A binder for the STAS/SEC14 domain-containing protein from Hymenobacter faces a mixed chemical surface. The site is largely helical, and its leucine, alanine and valine side chains lie among charged and polar groups. A partner must cover the nonpolar parts while leaving the polar ones either solvated or suitably paired.

The target sequence is: MSLPFTKEITYTSSALCNVVCHPDGYLRLDWKNARATSAEVRETYQQVAAALKRYGLRKILSIHDHRQPIPLDVQKWMTDEWIPSTVLATGWAYCAVVESHQPLTRLAVKAIISVSSQQLTFHYSSAVEEGIAWLRSHN

The starting design, a 65-residue minibinder that meets the site with two helices, is: SLREALRRFRAFVEEGFDILRNLMEELEENEEDEEEQEEIEEEIEEVYLLMARAEYIFVRRNLSQ

The predicted pose of the binder on its target:
Amino acid sequence: MSLPFTKEITYTSSALCNVVCHPDGYLRLDWKNARATSAEVRETYQQVAAALKRYGLRKILSIHDHRQPIPLDVQKWMTDEWIPSTVLATGWAYCAVVESHQPLTRLAVKAIISVSSQQLTFHYSSAVEEGIAWLRSHN
Amino acid sequence: SLREALRRFRAFVEEGFDILRNLMEELEENEEDEEEQEEIEEEIEEVYLLMARAEYIFVRRNLSQ
């Protein structure tokens, strides 16, 4: 149950997203305000799955306040392929999403949650600290 | 439950229509900026597609036999 580290470890960092392992037992996704191809976004999610597996993590905090809209084909790929396969491969159970200020991004994320809520427990949060508190309430 | 699923679906669609209304107002207000109009039109199309997908999923999961 205890992790092998006491400070944050940056698993990967890019212009699109920082993927950070937090010692409290969650993976933090710091999405940046950057345009990306569908391939670049998919690669980022493959790194997220790898980080969950490497550190045995069951929780994600995904911070979307600066995030650009997710391409439609990536949204479909996430719901049809990536989320189901990652849940099976890792034991990922909880996802807190810190909402974007962009209405269309918020709507797209709610669509993903609607499709995927039978596989994961989601929390849609207005603030980072609320999302963290929610993750701590689940083990 | 079907009632909860319907409530979530209706709330999603209502949010989509609110976004569409604002985007249509922006389109009218920015007639002279062709690049801005293209961006707004793309956003409108995405909202429509998201709402259509939500309806498809709702019907498939709750009403389809």
């Amino acid at each position: 149950m205890s992790l092998p580290f006491t400070k944050e470890i940056t698993y990967t960092s890019s212009a699109l997203c920082n993927v950070v392992c937090h010692p409290d037992g969650y993976l933090r996704l710091d999405w940046k305000n950057a345009r990306a191809t569908s391939a670049e976004v998919r690669e980022t999610y493959q790194q997220v799955a790898a980080a969950l597996k490497r550190y045995g993590l069951r929780k994600i905090l995904s911070i979307h306040d600066h995030r650009q809209p997710i391409p439609l084909d990536v949204q479909k790929w996430m719901t049809d392929e990536w989320i189901p396969s990652t849940v099976l491969a890792t034991g990922w159970a909880y996802c807190a999403v810190v909402e974007s200020h962009q209405p269309l991004t918020r709507l797209a994320v709610k669509a993903i949650i609607s499709v995927s809520s039978q596989q994961l427990t989601f929390h849609y949060s207005s603030a980072v600290e609320e999302g963290i508190a929610w993750l701590r309430s689940h083990n | 439950s079907l009632r909860e699923a319907l409530r979530r679906f209706r709330a999603f669609v209502e949010e989509g229509f609110d976004i569409l209304r604002n985007l249509m107002e922006e389109l009218e207000e920015n007639e002279e900026d062709e690049e801005e109009q293209e961006e707004i039109e793309e956003e409108i199309e995405e909202v429509y597609l998201l709402m259509a997908r939500a309806e498809y999923i709702f019907v498939r999961r709750n009403l389809s036999q």

All structures and binding outcomes described here are predicted, and none has been measured. Each mutant is made from the baseline, the best design so far, and compared with it. Mutations always refer to the binder.

## Mutant 1: E15A and R61N

Binder Glu15, on the first helix, lies against target Leu107 and forms a salt bridge with Lys110. Binder Arg61, on the second, hydrogen bonds to the target backbone at Ser114 and Val115. With E15A and R61N, computed binding goes down sharply, and no reliable complex is predicted. Both mutations shorten side chains that made polar contacts, but their effects cannot be separated.

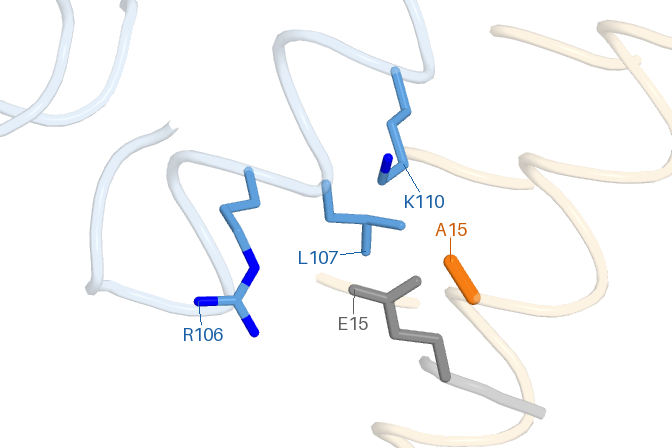
E15A is shown near target Arg106, Leu107 and Lys110, with the old side chain gray, the new one orange and target residues blue. These views use one predicted model apiece and draw its polar contacts as dashes; the discussion ignores those that don't recur across predictions.

## Mutant 2: F12Q and E15Q

F12Q replaces a ring that rests on target Leu107, Lys110 and Ala111, while E15Q neutralizes the binder's partner for Lys110. Computed binding falls steeply, leaving the binder's placement uncertain. The loss of nonpolar surface, of charge, or of both may be responsible.

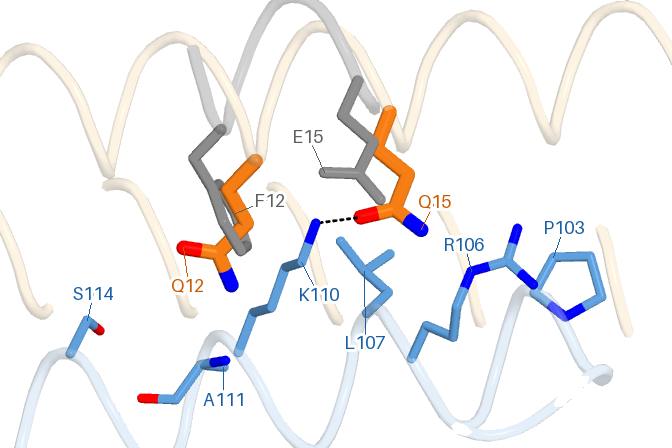
F12Q and E15Q appear with target residues including Leu107, Lys110 and Ala111.

## Mutant 3: E15Y

E15Y alone exchanges the carboxylate paired with target Lys110 for a phenol. The result is a large drop in computed binding. No dependable pose remains to inspect, but a bulky, neutral ring plausibly suits this positively charged patch poorly.

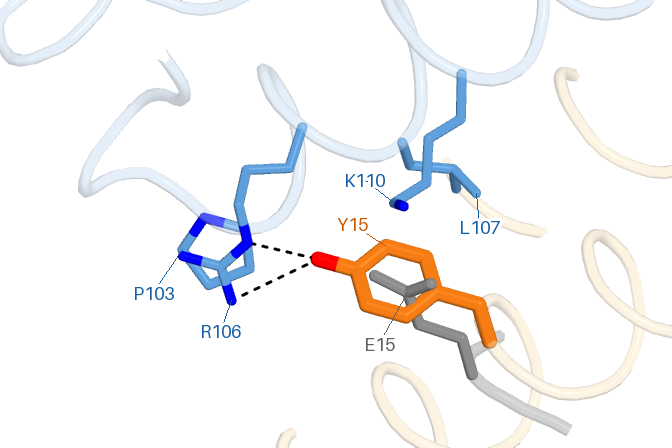
E15Y is drawn beside target Pro103, Arg106, Leu107 and Lys110.

## Mutant 4: E43R and L50F

On the second helix, E43R reverses the charge of a residue touching target Leu104, and L50F enlarges one seated on target Leu107 and Ala108. Computed binding goes far down, and the prediction finds no convincing arrangement. Either altered electrostatics or crowding could contribute.

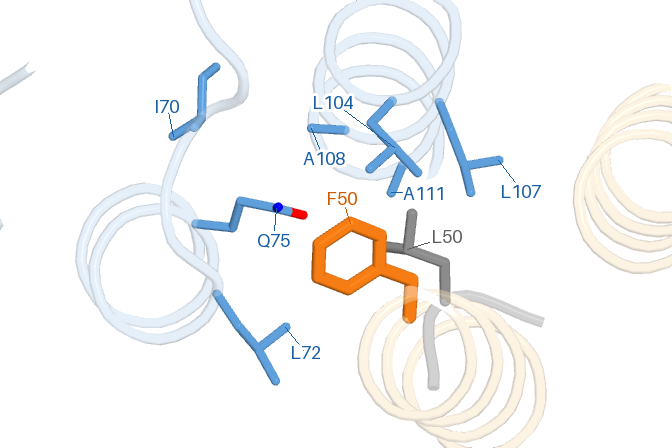
L50F is shown among target residues including Leu104, Leu107 and Ala108.

## Mutant 5: L50F

L50F now appears by itself, changing only the leucine that meets target Leu107 and Ala108. Again computed binding drops heavily, with no trustworthy complex. The phenylalanine is thus sufficient for the loss, probably because its rigid ring does not fit between the target helices. The effect of E43R remains unknown.

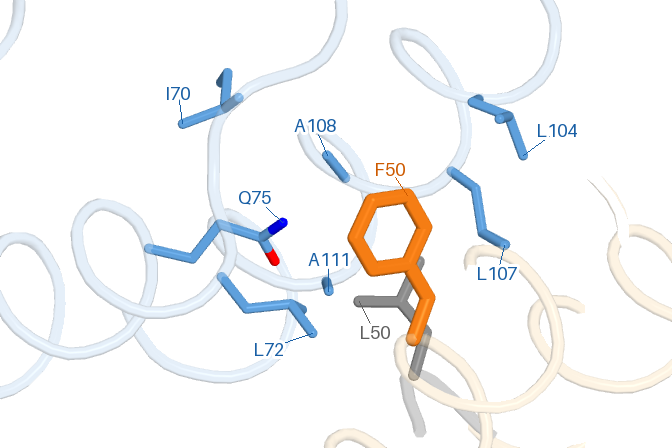
Target Leu72, Gln75, Leu107 and Ala108 are among the residues drawn around L50F.

## Mutant 6: F12E

F12E puts a carboxylate where the binder's ring covers target Leu107, Lys110 and Ala111. Computed binding goes down markedly, and the binder cannot be placed with confidence. Despite the nearby lysine, this position seems to need a nonpolar side chain, since burying a charge against leucine and alanine is costly.

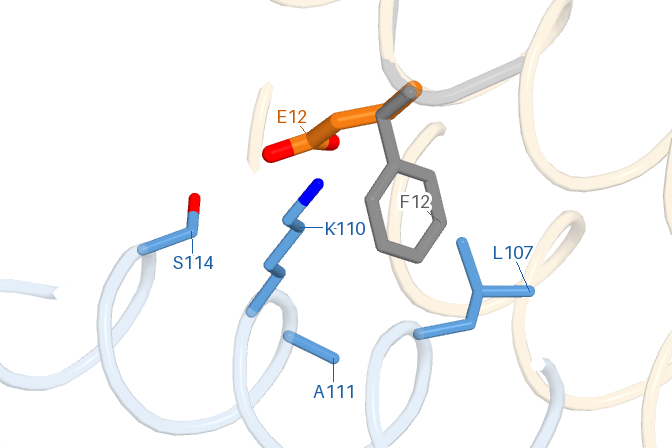
The F12E variant is laid onto the earlier design's pose, beside target Leu107, Lys110, Ala111 and Ser114.

## Mutant 7: E15Q and E46D

E15Q removes the charge facing target Lys110, and E46D shortens a glutamate that touches target Leu72 and Leu104 and hydrogen bonds to Gln75. Together they send computed binding far down. Binder Gln15 still hydrogen bonds to target Lys110, whereas binder Asp46 keeps only the Leu104 contact. Reduced reach at position 46 is a plausible cause, although it is not isolated here.

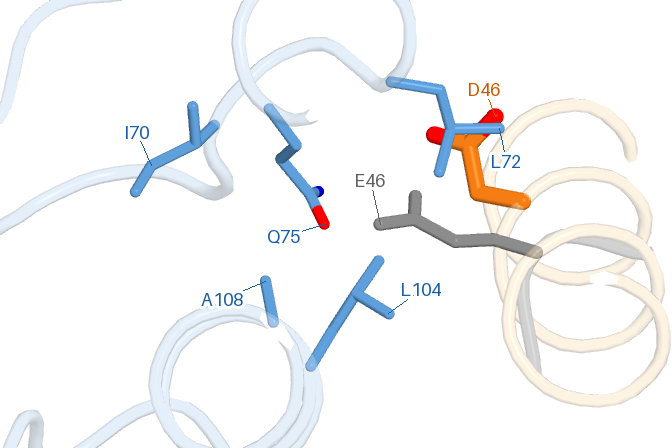
E46D appears with target Ile70, Leu72, Gln75, Leu104 and Ala108.

## Mutant 8: E46Y

E46Y replaces the same glutamate, next to target Leu72, Gln75 and Leu104, with an aromatic residue. Computed binding goes up, and this mutant becomes the baseline. Binder Tyr46 keeps all of those partners, reaches target Pro69 and hydrogen bonds to the backbone of Ile70. Binder Val47 also comes against target Leu104. Tyrosine probably suits the site because its ring covers nonpolar surface while its hydroxyl satisfies polar groups.

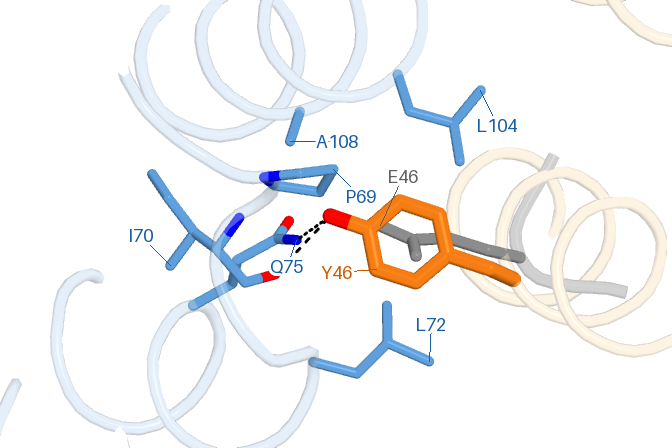
E46Y is shown with target residues including Pro69, Ile70, Leu72, Gln75 and Leu104.

## Mutant 9: F12L and L50I

F12L trims the side chain on target Leu107, Lys110 and Ala111. L50I shifts the branch point of a residue that now touches target Leu72, Leu107 and Ala108. Computed binding rises, so both mutations are carried forward with E46Y.

Binder Leu12 retains the ring's partners, binder Ile50 adds target Gln75, and binder Val47 moves from target Leu104 to Leu107. A closer aliphatic fit is a reasonable inference, though neither mutation can be credited alone.

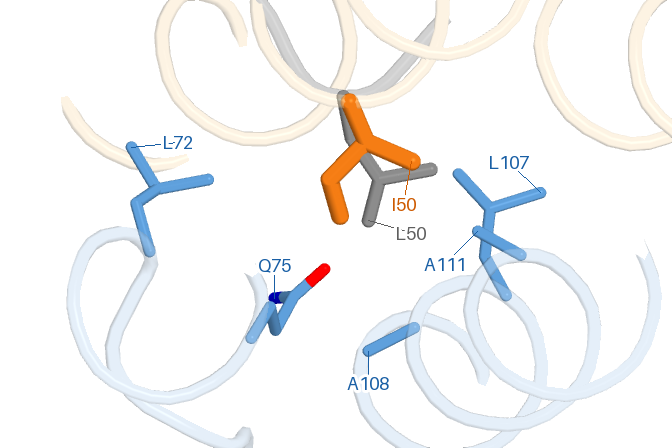
L50I is drawn with target Leu72, Gln75, Leu107, Ala108 and Ala111.

## Mutant 10: E15D

In the new baseline, binder Glu15 forms salt bridges with target Arg106 and Lys110 and leans on Leu107. E15D shortens it by one methylene group. Computed binding is essentially unchanged, and the baseline stands. Binder Asp15 keeps only the bridge to target Lys110, suggesting that the other contacts are dispensable here.

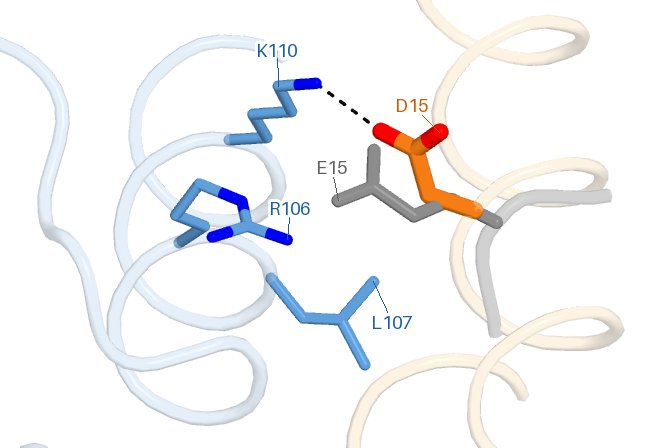
E15D appears beside target Arg106, Leu107 and Lys110.

## Mutant 11: R8Y and L23Y

R8Y and L23Y alter the periphery, where binder Arg8 grazes target Ser117 and binder Leu23 has no lasting contact. Computed binding stays about level, and neither mutation is kept. Binder Tyr8 spreads over target Ile113, Ser114, Ser117, Phe122 and Tyr124 and hydrogen bonds to the Phe122 backbone, while binder Tyr23 just brushes target Leu104. The contacts do not explain why this larger footprint brings no gain.

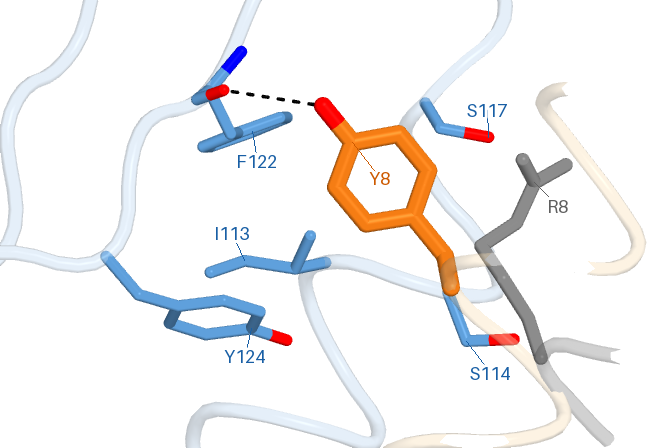
R8Y is shown with target Ile113, Ser114, Ser117, Phe122 and Tyr124.

## Mutant 12: E15N and L49R

E15N removes the charge paired with target Arg106 and Lys110, and L49R replaces a leucine lying on target Leu72. There is little change in computed binding, so the baseline is retained. Binder Arg49 still meets target Leu72, and binder Asn15 touches only target Leu107. The salt bridges therefore appear inessential in this background, unless L49R compensates for their loss.

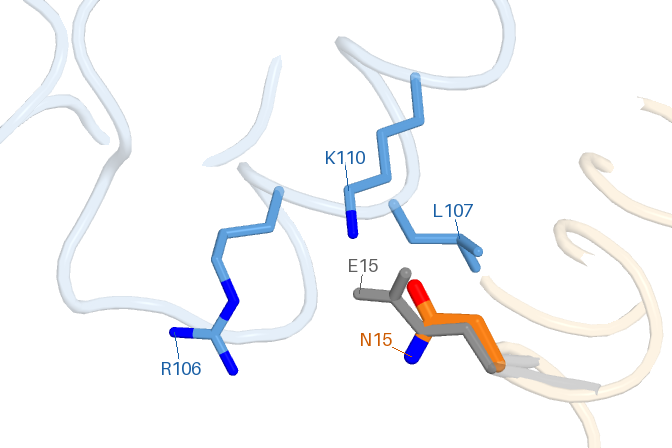
E15N is drawn near target Arg106, Leu107 and Lys110.

## Mutant 13: E15R and R53M

E15R reverses the charge facing target Arg106 and Lys110. R53M replaces an arginine that lies along target Lys76, hydrogen bonds to Thr79 and pairs with Asp80. Computed binding goes down by a wide margin. Binder Arg15 sits close to the like charge of target Arg106, and binder Met53 touches target Gln75 and Lys76 without the former polar bonds. Repulsion and lost pairing may both contribute.

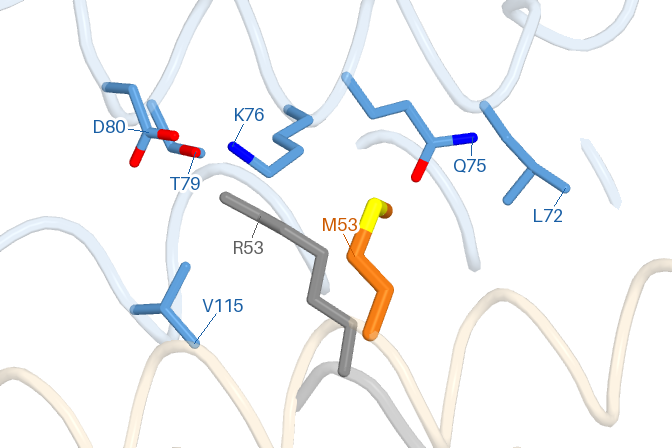
R53M appears with target residues including Gln75, Lys76, Thr79 and Asp80.

## Mutant 14: E15S and V47F

E15S shrinks the partner of target Arg106 and Lys110, while V47F enlarges a residue on target Leu107. A steep fall in computed binding follows. Binder Ser15 touches target Lys110 without a salt bridge, and binder Phe47 remains on target Leu107. Because a neutral residue at position 15 is tolerated in mutant 12, the added ring may be at fault, but the contacts do not settle this.

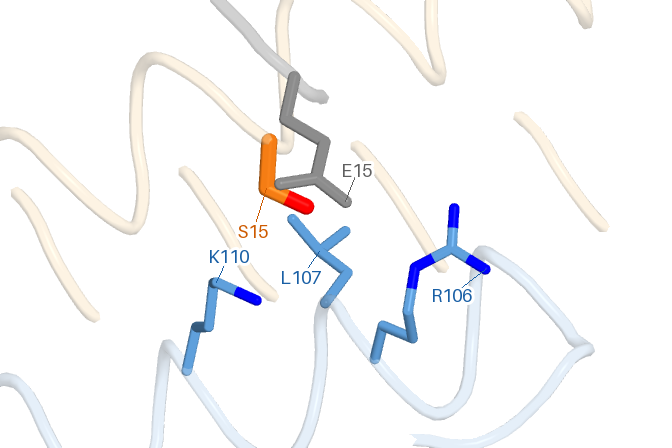
E15S is shown beside target Arg106, Leu107 and Lys110.

## Mutant 15: E15Y and R53S

E15Y and R53S replace the binder's charged partners for target Arg106 and Lys110 on one side and Asp80 on the other. Computed binding ends far below the baseline. Binder Tyr15 lies across target Arg106, Leu107 and Lys110, binder Ser53 touches only target Lys76, and binder Tyr46 loses its contact with target Leu72 and its hydrogen bond to Gln75. E15Y is already damaging alone in the starting design, so the share due to R53S is unclear.

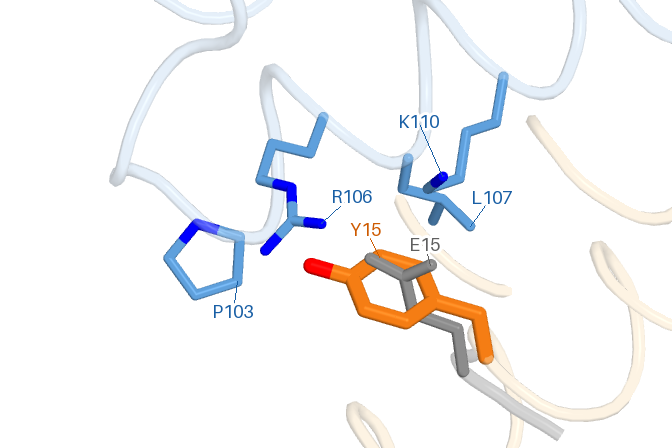
Target Pro103, Arg106, Leu107 and Lys110 are drawn around E15Y.

## Mutant 16: I50Q and R53N

I50Q introduces an amide among target Leu72, Gln75, Leu107 and Ala108, and R53N shortens the residue bonded to target Thr79 and Asp80. Computed binding goes down, though less severely than in the preceding mutant. Binder Gln50 hydrogen bonds to target Gln75 but leaves Ala108, while binder Asn53 only skims target Leu72. The new bond apparently fails to repay the lost interactions.

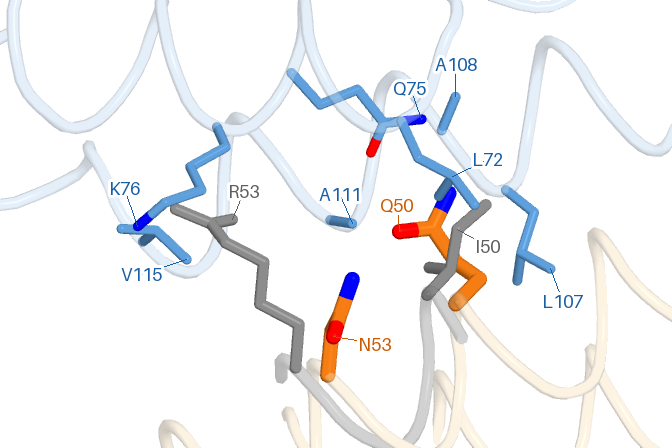
I50Q and R53N appear with target residues including Leu72, Gln75, Lys76 and Leu107.

## Mutant 17: R53M and I57L

R53M removes the guanidinium group that engages target Thr79 and Asp80, and I57L reshapes a residue on target Val115. The pair lowers computed binding greatly. Binder Leu57 keeps its partner, but binder Met53 merely rests on target Leu72 and Lys76. Binder Arg60 pairs with target Asp80 instead, while approaching the like charge of Lys76. Loss of the arginine at position 53 is the likelier cause, although it is never mutated alone.

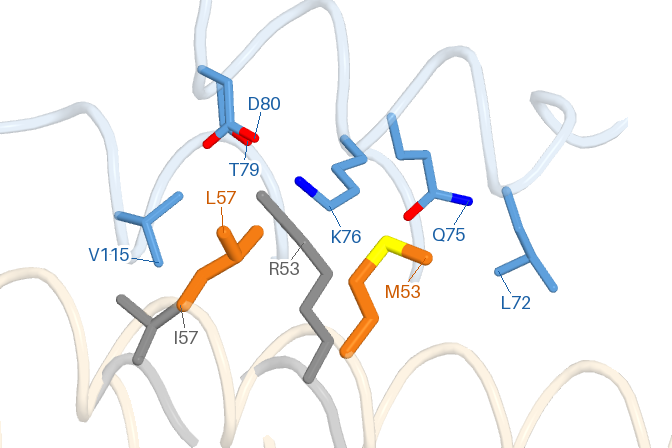
R53M and I57L are shown with target residues including Lys76, Thr79, Asp80 and Val115.

## The resulting design and the target's preferences

The best design is mutant 9, which carries F12L, E46Y and L50I. Its interface is predicted with confidence, and its computed binding is far above that of the start.

Its sequence is: SLREALRRFRALVEEGFDILRNLMEELEENEEDEEEQEEIEEEIEYVYLIMARAEYIFVRRNLSQ

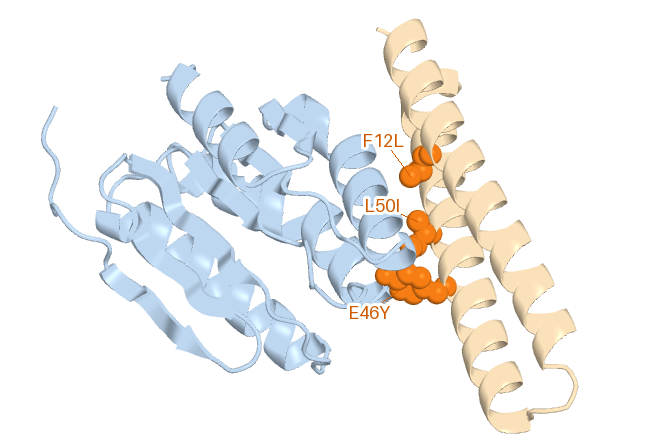
The final complex shows the target in pale blue and the binder in pale orange, with side chains that differ from the start as orange spheres.

The predictions favor an aliphatic core around target Leu107, supplied by binder Leu12, Ile19, Val47 and Ile50. Position 12 accepts leucine or phenylalanine but not glutamate, whereas position 50 accepts leucine or isoleucine but not phenylalanine. Beside this core, binder Tyr46 gives the only gain traced to a single mutation, combining nonpolar contact with hydrogen bonds to target Gln75 and the Ile70 backbone.

Around the core, the predictions favor keeping binder Arg53 opposite target Thr79 and Asp80, and an acidic residue at binder position 15 opposite target Lys110, although asparagine is tolerated there alongside L49R. Binder Ile57 and Arg61 cover target Val115, but their individual importance is untested. The computed results argue against tyrosine at position 15 and, less directly, against arginine at 15, a shortened side chain at 46 and added bulk at 47. Extra peripheral contact brings no evident predicted benefit.